Target, bacterial small ribosomal subunit protein uS11: MASRQQARQQAASASARRRKGKRTVSEGVAYIRATFNNTMITIADPKGNVVAWSSAGAAGFKGSRKGTPFAAQVAAERAARMAIDMGMRSVTVFMKGPGAGRESAVRALGAAGFQVLAIKDVTPIPHNGCRPPKKRRV

Starting design, a 69-residue minibinder: PEPRELTPEEWREYLDEPENAAQVLDHLRDFFEIFGKSEEAIESLIEFAAEIFGDSPLLDEFLEWLASQ

Predicted starting complex, target first:
């Protein structure tokens, strides 16, 4: 059977081949996860197909600098530039986590050229009704 | 500070830290939960995970988790 390296290369080639012109959508989604130690940004089309991503770690920031607003700005600029090159023009932003980089990342998406259509804070347990989860989870 | 993209070796070193690995795994799992389970989205997520993890054992761990969903 093909090696894992060969399988990973085939997956990358298939992804590039699948990205024909019909996957160039102008509106997408940006998901920002900002922890105290990192900010990670993923940009996808509305169906969930990833077109670009970055993080403060991937941008070369180390240690506590990964959680700074500046590191988040750099990561967001990198991801936004890649997505805009593919034709994306606007995003709805989902944010998660308490990190200091959330606002900087959103602003950087706008500064890179995205129209930010909406900003939604997504909590890990969005149970806003009065109904508790199943008994095992209480 | 001047940002620069990590080399593949530097990124692999980043993932060797358990805290960093956990954050990346959580990000991928959140992405799966938020964007649904269509065949196209799952295929894209697998390609995304392969790009992120490279030859790290974390890829196998994530793919097994995904298969159990």
């Amino acid at each position: 059977m093909a090696s894992r390296q060969q399988a990973r290369q085939q997956a990358a080639s298939a992804s590039a081949r699948r990205r024909k012109g019909k996957r160039t959508v102008s509106e997408g989604v940006a998901y920002i996860r900002a922890t105290f130690n990192n900010t990670m940004i993923t940009i996808a089309d509305p169906k969930g197909n990833v077109v670009a991503w970055s993080s403060a770690g991937a941008a070369g920031f180390k240690g506590s600098r990964k959680g700074t607003p500046f590191a988040a700005q750099v990561a967001a600029e990198r991801a936004a530039r890649m997505a805009i090159d593919m034709g994306m023009r606007s995003v709805t932003v989902f944010m998660k986590g308490p990190g200091a980089g959330r606002e900087s990342a959103v602003r950087a998406l706008g500064a890179a050229g995205f129209q930010v259509l909406a900003i939604k804070d997504v909590t890990p347990i969005p149970h806003n009704g009065c109904r508790p989860p199943k008994k095992r989870r209480v | 500070p001047e940002p620069r993209e990590l080399t593949p070796e530097e990124w692999r070193e980043y993932l060797d830290e358990p805290e960093n690995a956990a954050q990346v795994l959580d990000h991928l799992r959140d992405f799966f939960e938020i964007f649904g389970k269509s065949e196209e989205a799952i295929e894209s997520l697998i390609e995304f995970a392969a790009e992120i993890f490279g030859d790290s054992p974390l890829l196998d761990e994530f793919l097994e988790w995904l298969a159990s969903q």

The site on the target centred on strands bearing aromatic and aliphatic side chains (Val29, Tyr31, Met40, Trp53, Phe94) among polar and basic ones (Arg33, Thr42, Lys96). The surrounding loops and helices added small residues such as Gly57, Ala58 and Gly60, along with further positive charges, including Arg8, Lys66 and Arg78. All structures and binding outcomes described here were computed, and none was measured. Each variant was made from the best design so far, termed the reference, and compared with it.

The first variant, Y14F/D60E, removed a hydroxyl from binder helix 1 and lengthened an acidic side chain in helix 4. The starting design could not be placed reliably on the target, so neither old residue had assignable contacts. The edits were predicted to leave binding about as it was. Phe14 lay against target Gly57 and Lys66, while Glu60 touched target Arg4 and formed a salt bridge with Arg8. These conservative changes probably added too little to anchor the binder, and they were not kept.

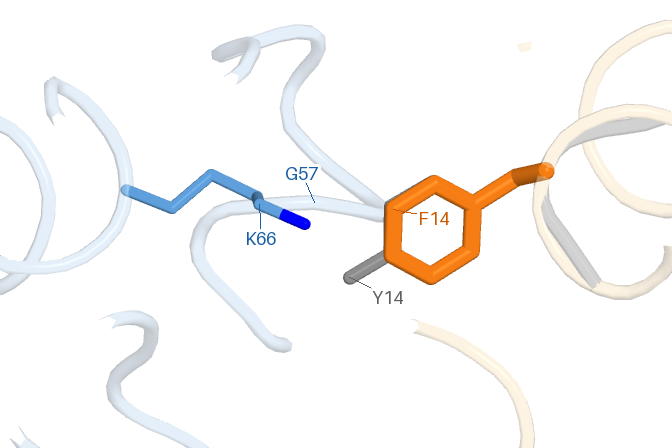
Y14F beside target Gly57 and Lys66, with the old binder laid onto the new pose and the old side chain in gray, the new one in orange and target residues in blue. Dashes in these pictures mark polar contacts in a single prediction; the discussion ignores those that don't recur across predictions.

E47V replaced a glutamate in binder helix 3, likewise without defined partners, with a small branched hydrophobic residue. In the model, the binder appeared no better or worse at binding the target. Val47 rested on target Ala11 and Ala14, whose methyl groups may have offered little surface to bury. The starting design remained the reference.

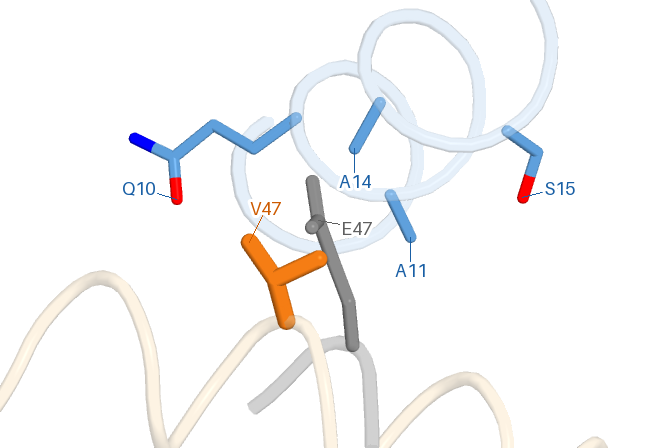
E47V with target Gln10, Ala11, Ala14 and Ser15.

Q23F put an aromatic ring in binder helix 2, in place of a glutamine whose position on the target was also undetermined. Predicted affinity was greatly improved. Phe23 packed against target Arg33, Thr35, Asn38, Thr39 and Met40. A rigid ring can cover both a methionine and the nonpolar portions of polar side chains, which probably gave the helix a definite seat on the strands. This variant became the reference.

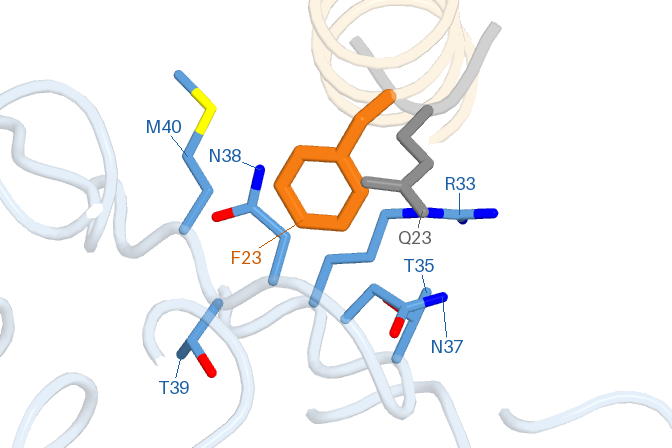
Q23F with target Arg33, Thr35, Asn37, Asn38, Thr39 and Met40.

H27F, one helical turn along, replaced a histidine that lay against target Tyr31, Arg33 and Met40 and hydrogen-bonded to Thr42. With this edit, the binder's modelled hold on the target loosened. Phe27 kept those packing partners and also touched Ile41 and Thr42, but could not form the hydrogen bond. Nearby, binder Asp26 lost its packing on target Arg33, and binder Phe31 lost target Tyr31 and Ala44. The missing bond and disturbed neighbours probably outweighed the added packing, and His27 was retained.

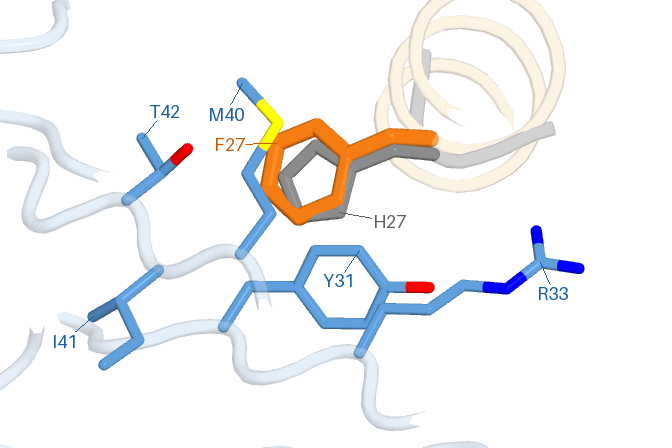
H27F with target Tyr31, Arg33, Met40, Ile41 and Thr42.

W11F/F48L reduced the size of two binder side chains: Trp11 in helix 1, which touched target Trp53 and Ala58, and Phe48 in helix 3, which touched target Thr42, Val50 and Trp53. If the pair were adopted, the target was expected to be held more tightly. Phe11 kept the old partners and added Gly57, while Leu48 kept Val50 and Trp53. Binder Glu43, Ile46 and Glu47 gained contacts with target Arg17, Ala11 and Arg18, respectively, although binder Arg4 lost its backbone hydrogen bonds to target Ala59 and Gly60. Smaller side chains may have fitted better around target Trp53, but neither edit was tested alone. Both were carried forward.

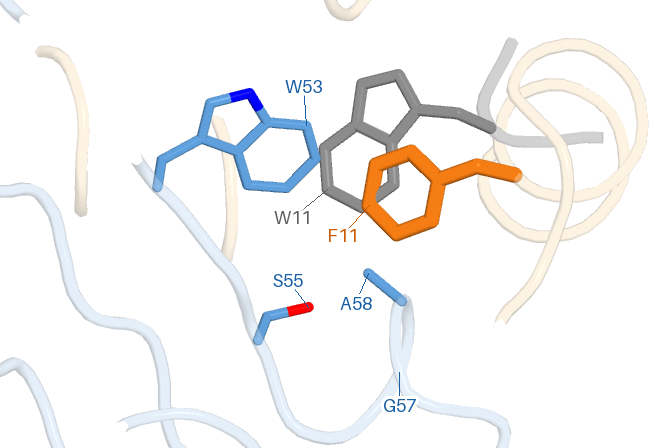
W11F with target Trp53, Ser55, Gly57 and Ala58.

L6F enlarged a leucine in the binder's N-terminal loop that packed against target Ala58 and Gly60 and shared a backbone hydrogen bond with Ala58. The edit was predicted to weaken binding severely. Phe6 kept the backbone bond but packed on Gly57 and Gly60. Farther away, binder Glu40 lost contact with target Lys47, and binder Glu51 lost its hydrogen bond to target Trp53. The ring may have been too bulky for this spot, shifting the binder as a whole. The edit was discarded.

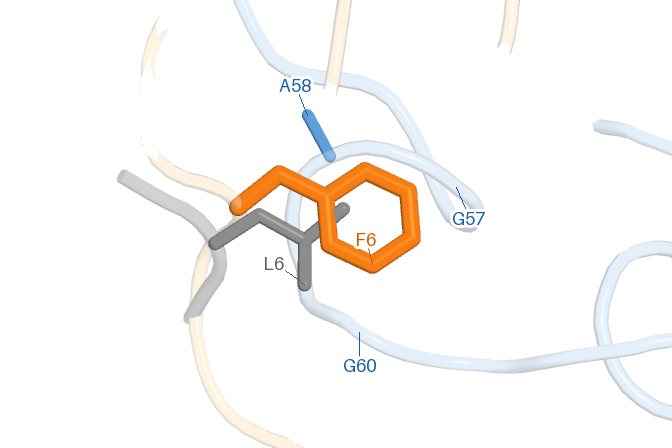
L6F with target Gly57, Ala58 and Gly60.

A50Q introduced a longer, polar side chain in binder helix 3, where alanine had made no persistent contact with the target. The modelled binder appeared better at binding. Gln50 only grazed target Ala11 and Ala12, and binder Asp60 lost a salt bridge with target Arg4, so the contacts did not explain the gain. The variant became the reference.

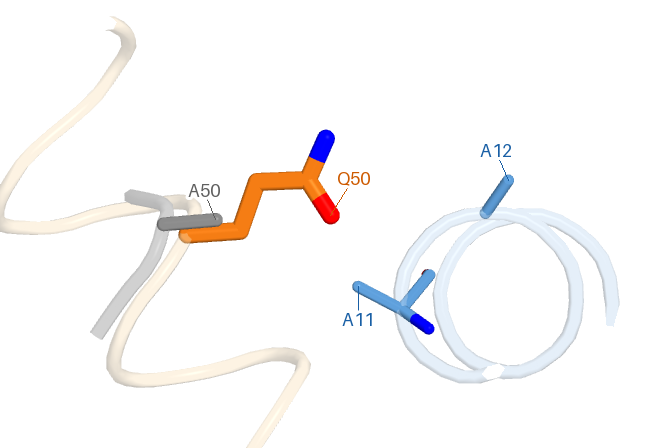
A50Q with target Ala11 and Ala12.

H27M substituted a flexible thioether for the binder histidine, which now touched target Tyr31, Arg33, Met40, Ile41 and Thr42 and still hydrogen-bonded to Thr42. Computed affinity was badly compromised. Met27 reached only Tyr31, Arg33 and Met40, and the distant binder Glu2 lost its contacts with target Val74 and Arg78. Both replacements at position 27 had thus removed the bond to Thr42, suggesting that a polar ring suited it better than hydrophobic bulk alone. The reference was unchanged.

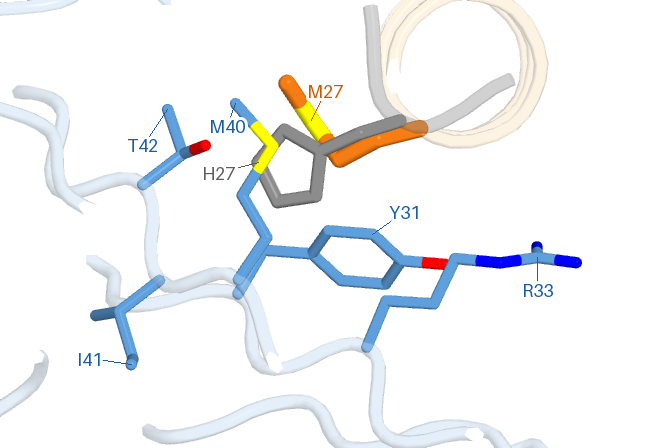
H27M with target Tyr31, Arg33, Met40, Ile41 and Thr42.

R4Y/S44L altered binder Arg4, a loop residue that brushed target Ala59 and Gly60, and Ser44 in helix 3, which touched target Asn49 and hydrogen-bonded to the backbone of Val50. With these edits, the predicted hold loosened sharply. No reliable placement of the binder remained from which to read new contacts. Leucine could not supply the serine's hydrogen bond and may have crowded the target loop, although the tyrosine could also have been responsible. Neither edit was kept.

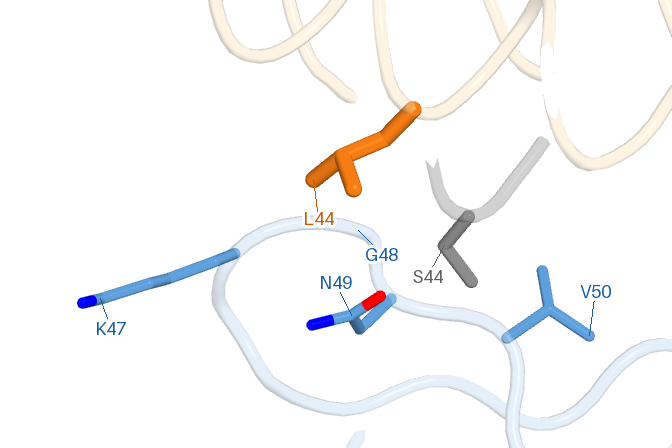
S44L with target Lys47, Gly48, Asn49 and Val50.

L6Y placed a phenol ring at binder Leu6, which lay against target Ala58 and Gly60 and was backbone-bonded to Ala58. Were it adopted, the target was expected to be held far more weakly. The binder could no longer be positioned with confidence. Together with L6F, this suggested that the surface there accommodated leucine much more readily than an aromatic ring. Leu6 stayed.

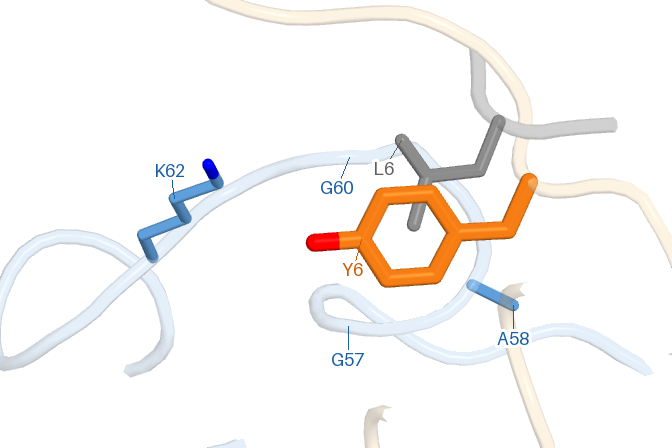
L6Y with target Gly57, Ala58, Gly60 and Lys62.

P1Q changed the binder's first residue, a proline in glancing contact with target Phe70. The edit was predicted to strengthen binding. Gln1 touched Phe70 just as lightly, and the only new feature was the approach of binder Glu2 to the like-charged target Glu77. These contacts offered no explanation for the improvement. The edit was carried into the reference.

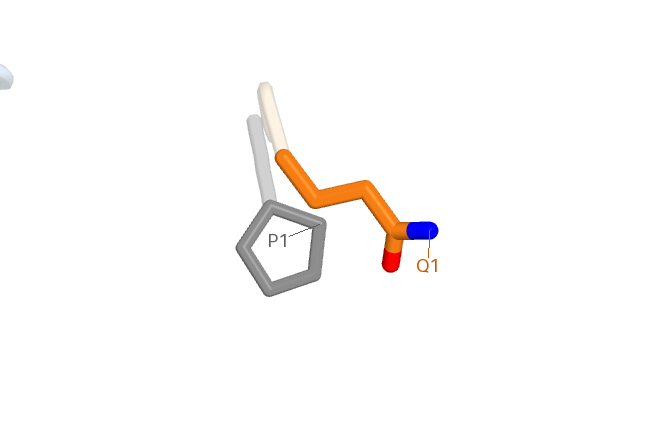
P1Q, with no target residue near enough to be drawn.

F35H/I52R made two hydrophobic binder positions polar. Phe35 in helix 2 had packed against target Val29, Tyr31 and Phe94, and Ile52 in helix 3 against target Trp53. In the model, the variant appeared far worse at binding. His35 kept Val29 and Tyr31 but exchanged Phe94 for Gly48, while Arg52 still lay on Trp53. Binder Glu2 also lost its contacts with target Val74 and Arg78. Burying polar groups against these largely nonpolar patches was probably costly, though the effects of the edits could not be separated. Both were dropped.

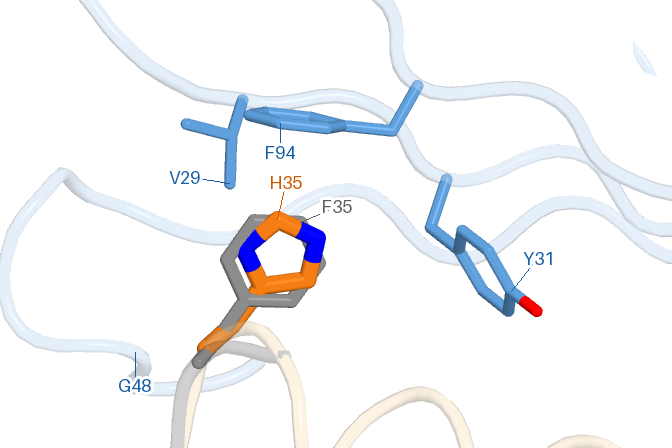
F35H with target Val29, Tyr31, Gly48 and Phe94.

L59D put a negative charge in binder helix 4, where leucine had rested against target Arg8. Predicted affinity fell steeply. Asp59 formed no salt bridge with the arginine, nor any other lasting target contact. Binder Glu2 lost its salt bridge to target Arg78, and binder Asp26 and Phe35 lost packing on target Arg33 and Tyr31, respectively. Leucine had probably covered the arginine's aliphatic stem, which a short carboxylate could not do. Leu59 was retained.

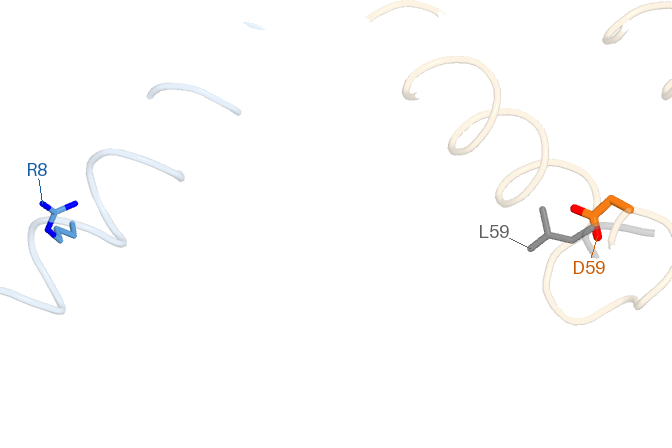
L59D with target Arg8.

E5D shortened a glutamate in the binder's N-terminal loop that lay against target Arg78. With this edit, the computed hold loosened. Asp5 still touched Arg78 and gained a salt bridge to it, but binder Glu2 lost its own bridge to that arginine and its packing on target Val74. The acids may have competed for one partner, so that the new bridge displaced a more useful arrangement. The edit was not kept.

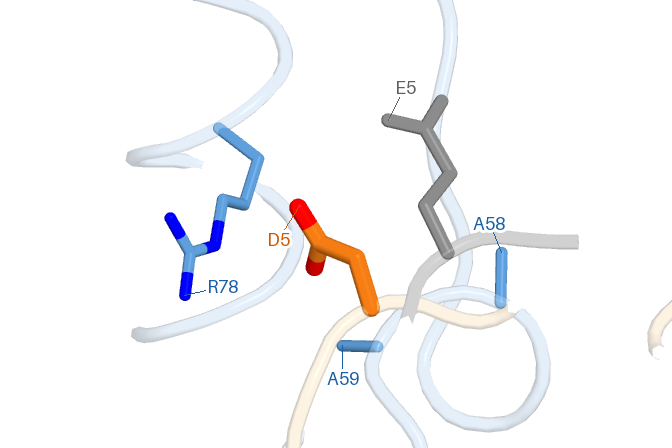
E5D with target Ala58, Ala59 and Arg78.

E2L/A41E removed one binder acid and added another. Glu2 had packed on target Phe70 and Val74 and bridged to Arg78 while lying near Glu77; Ala41 in binder helix 3 had touched target Gly48. If these edits were adopted, the target was expected to be held more weakly. Leu2 preserved the packing without the salt bridge, Glu41 touched target Lys47 in place of Gly48, and the backbone of binder Pro3 lost its hydrogen bond to target Arg78. Releasing Arg78 may have cost more than was gained by relieving the repulsion, or position 41 may have needed a small residue. The reference stood.

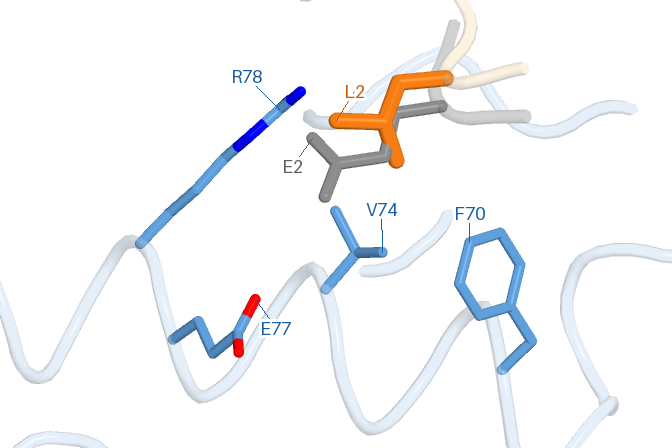
E2L with target Phe70, Val74, Glu77 and Arg78.

E5D/V24W shortened binder Glu5, which touched target Arg78, and enlarged Val24 in helix 2, which touched target Met40. The pair was predicted to weaken binding greatly. The complex was too uncertain for contacts to be assigned. Because E5D alone had been less damaging on the same reference, the tryptophan probably added to the loss, perhaps by crowding the region where binder Phe23 and His27 met target Met40. Neither edit was retained.

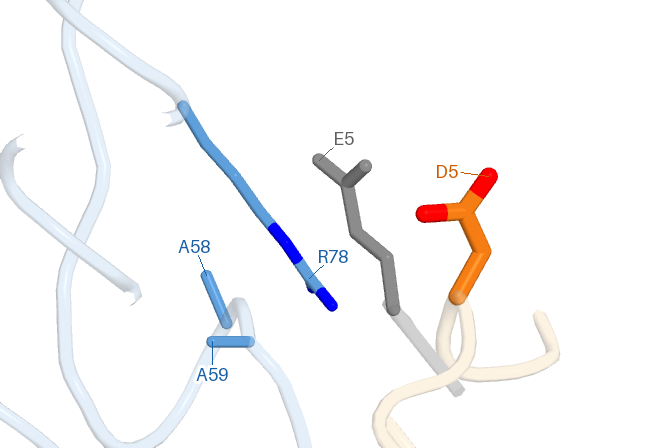
E5D with target Ala58, Ala59 and Arg78, the variant laid onto the earlier design's pose.

The best design overall carried P1Q/W11F/Q23F/F48L/A50Q. It was predicted to bind far better than the starting design, through a confidently modelled interface.

Final design: QEPRELTPEEFREYLDEPENAAFVLDHLRDFFEIFGKSEEAIESLIELAQEIFGDSPLLDEFLEWLASQ

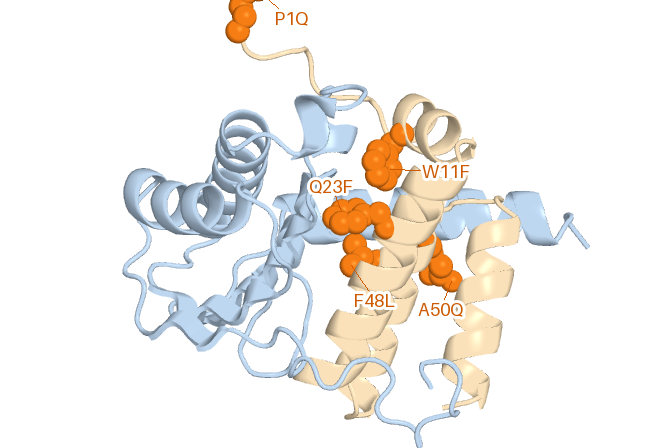
The whole final complex, with the target in pale blue, the binder in pale orange and the side chains that differ from the start as orange spheres.

Overall, the predictions favored a binder that laid helix 2 across the target's strands, with an aromatic ring at position 23 beside target Met40 and a histidine at 27 bonded to target Thr42. In the final model, binder Phe31, Ile34 and Phe35 extended the nonpolar cover around target Tyr31, while binder Asp26 and Asp30, which were never varied, paired with target Arg33. Around target Trp53, the favored combination was the moderately sized hydrophobic set of binder Phe11, Leu48 and Ile52. At the edges, the predictions preferred leucine at binder positions 6 and 59 and glutamate at 5, and paired edits gave weaker support for glutamate at 2 and small residues at 24, 41 and 44. Glutamine was favored at 1 and 50 without an evident structural reason.

The predictions argued against aromatic rings at binder position 6, nonpolar replacements for His27 and, less certainly, added bulk at 24 or 44 and polar groups at 35 or 52. Although the site was rich in basic residues, placing an acid beside one was not enough to improve predicted binding where it cost existing packing or an established salt bridge.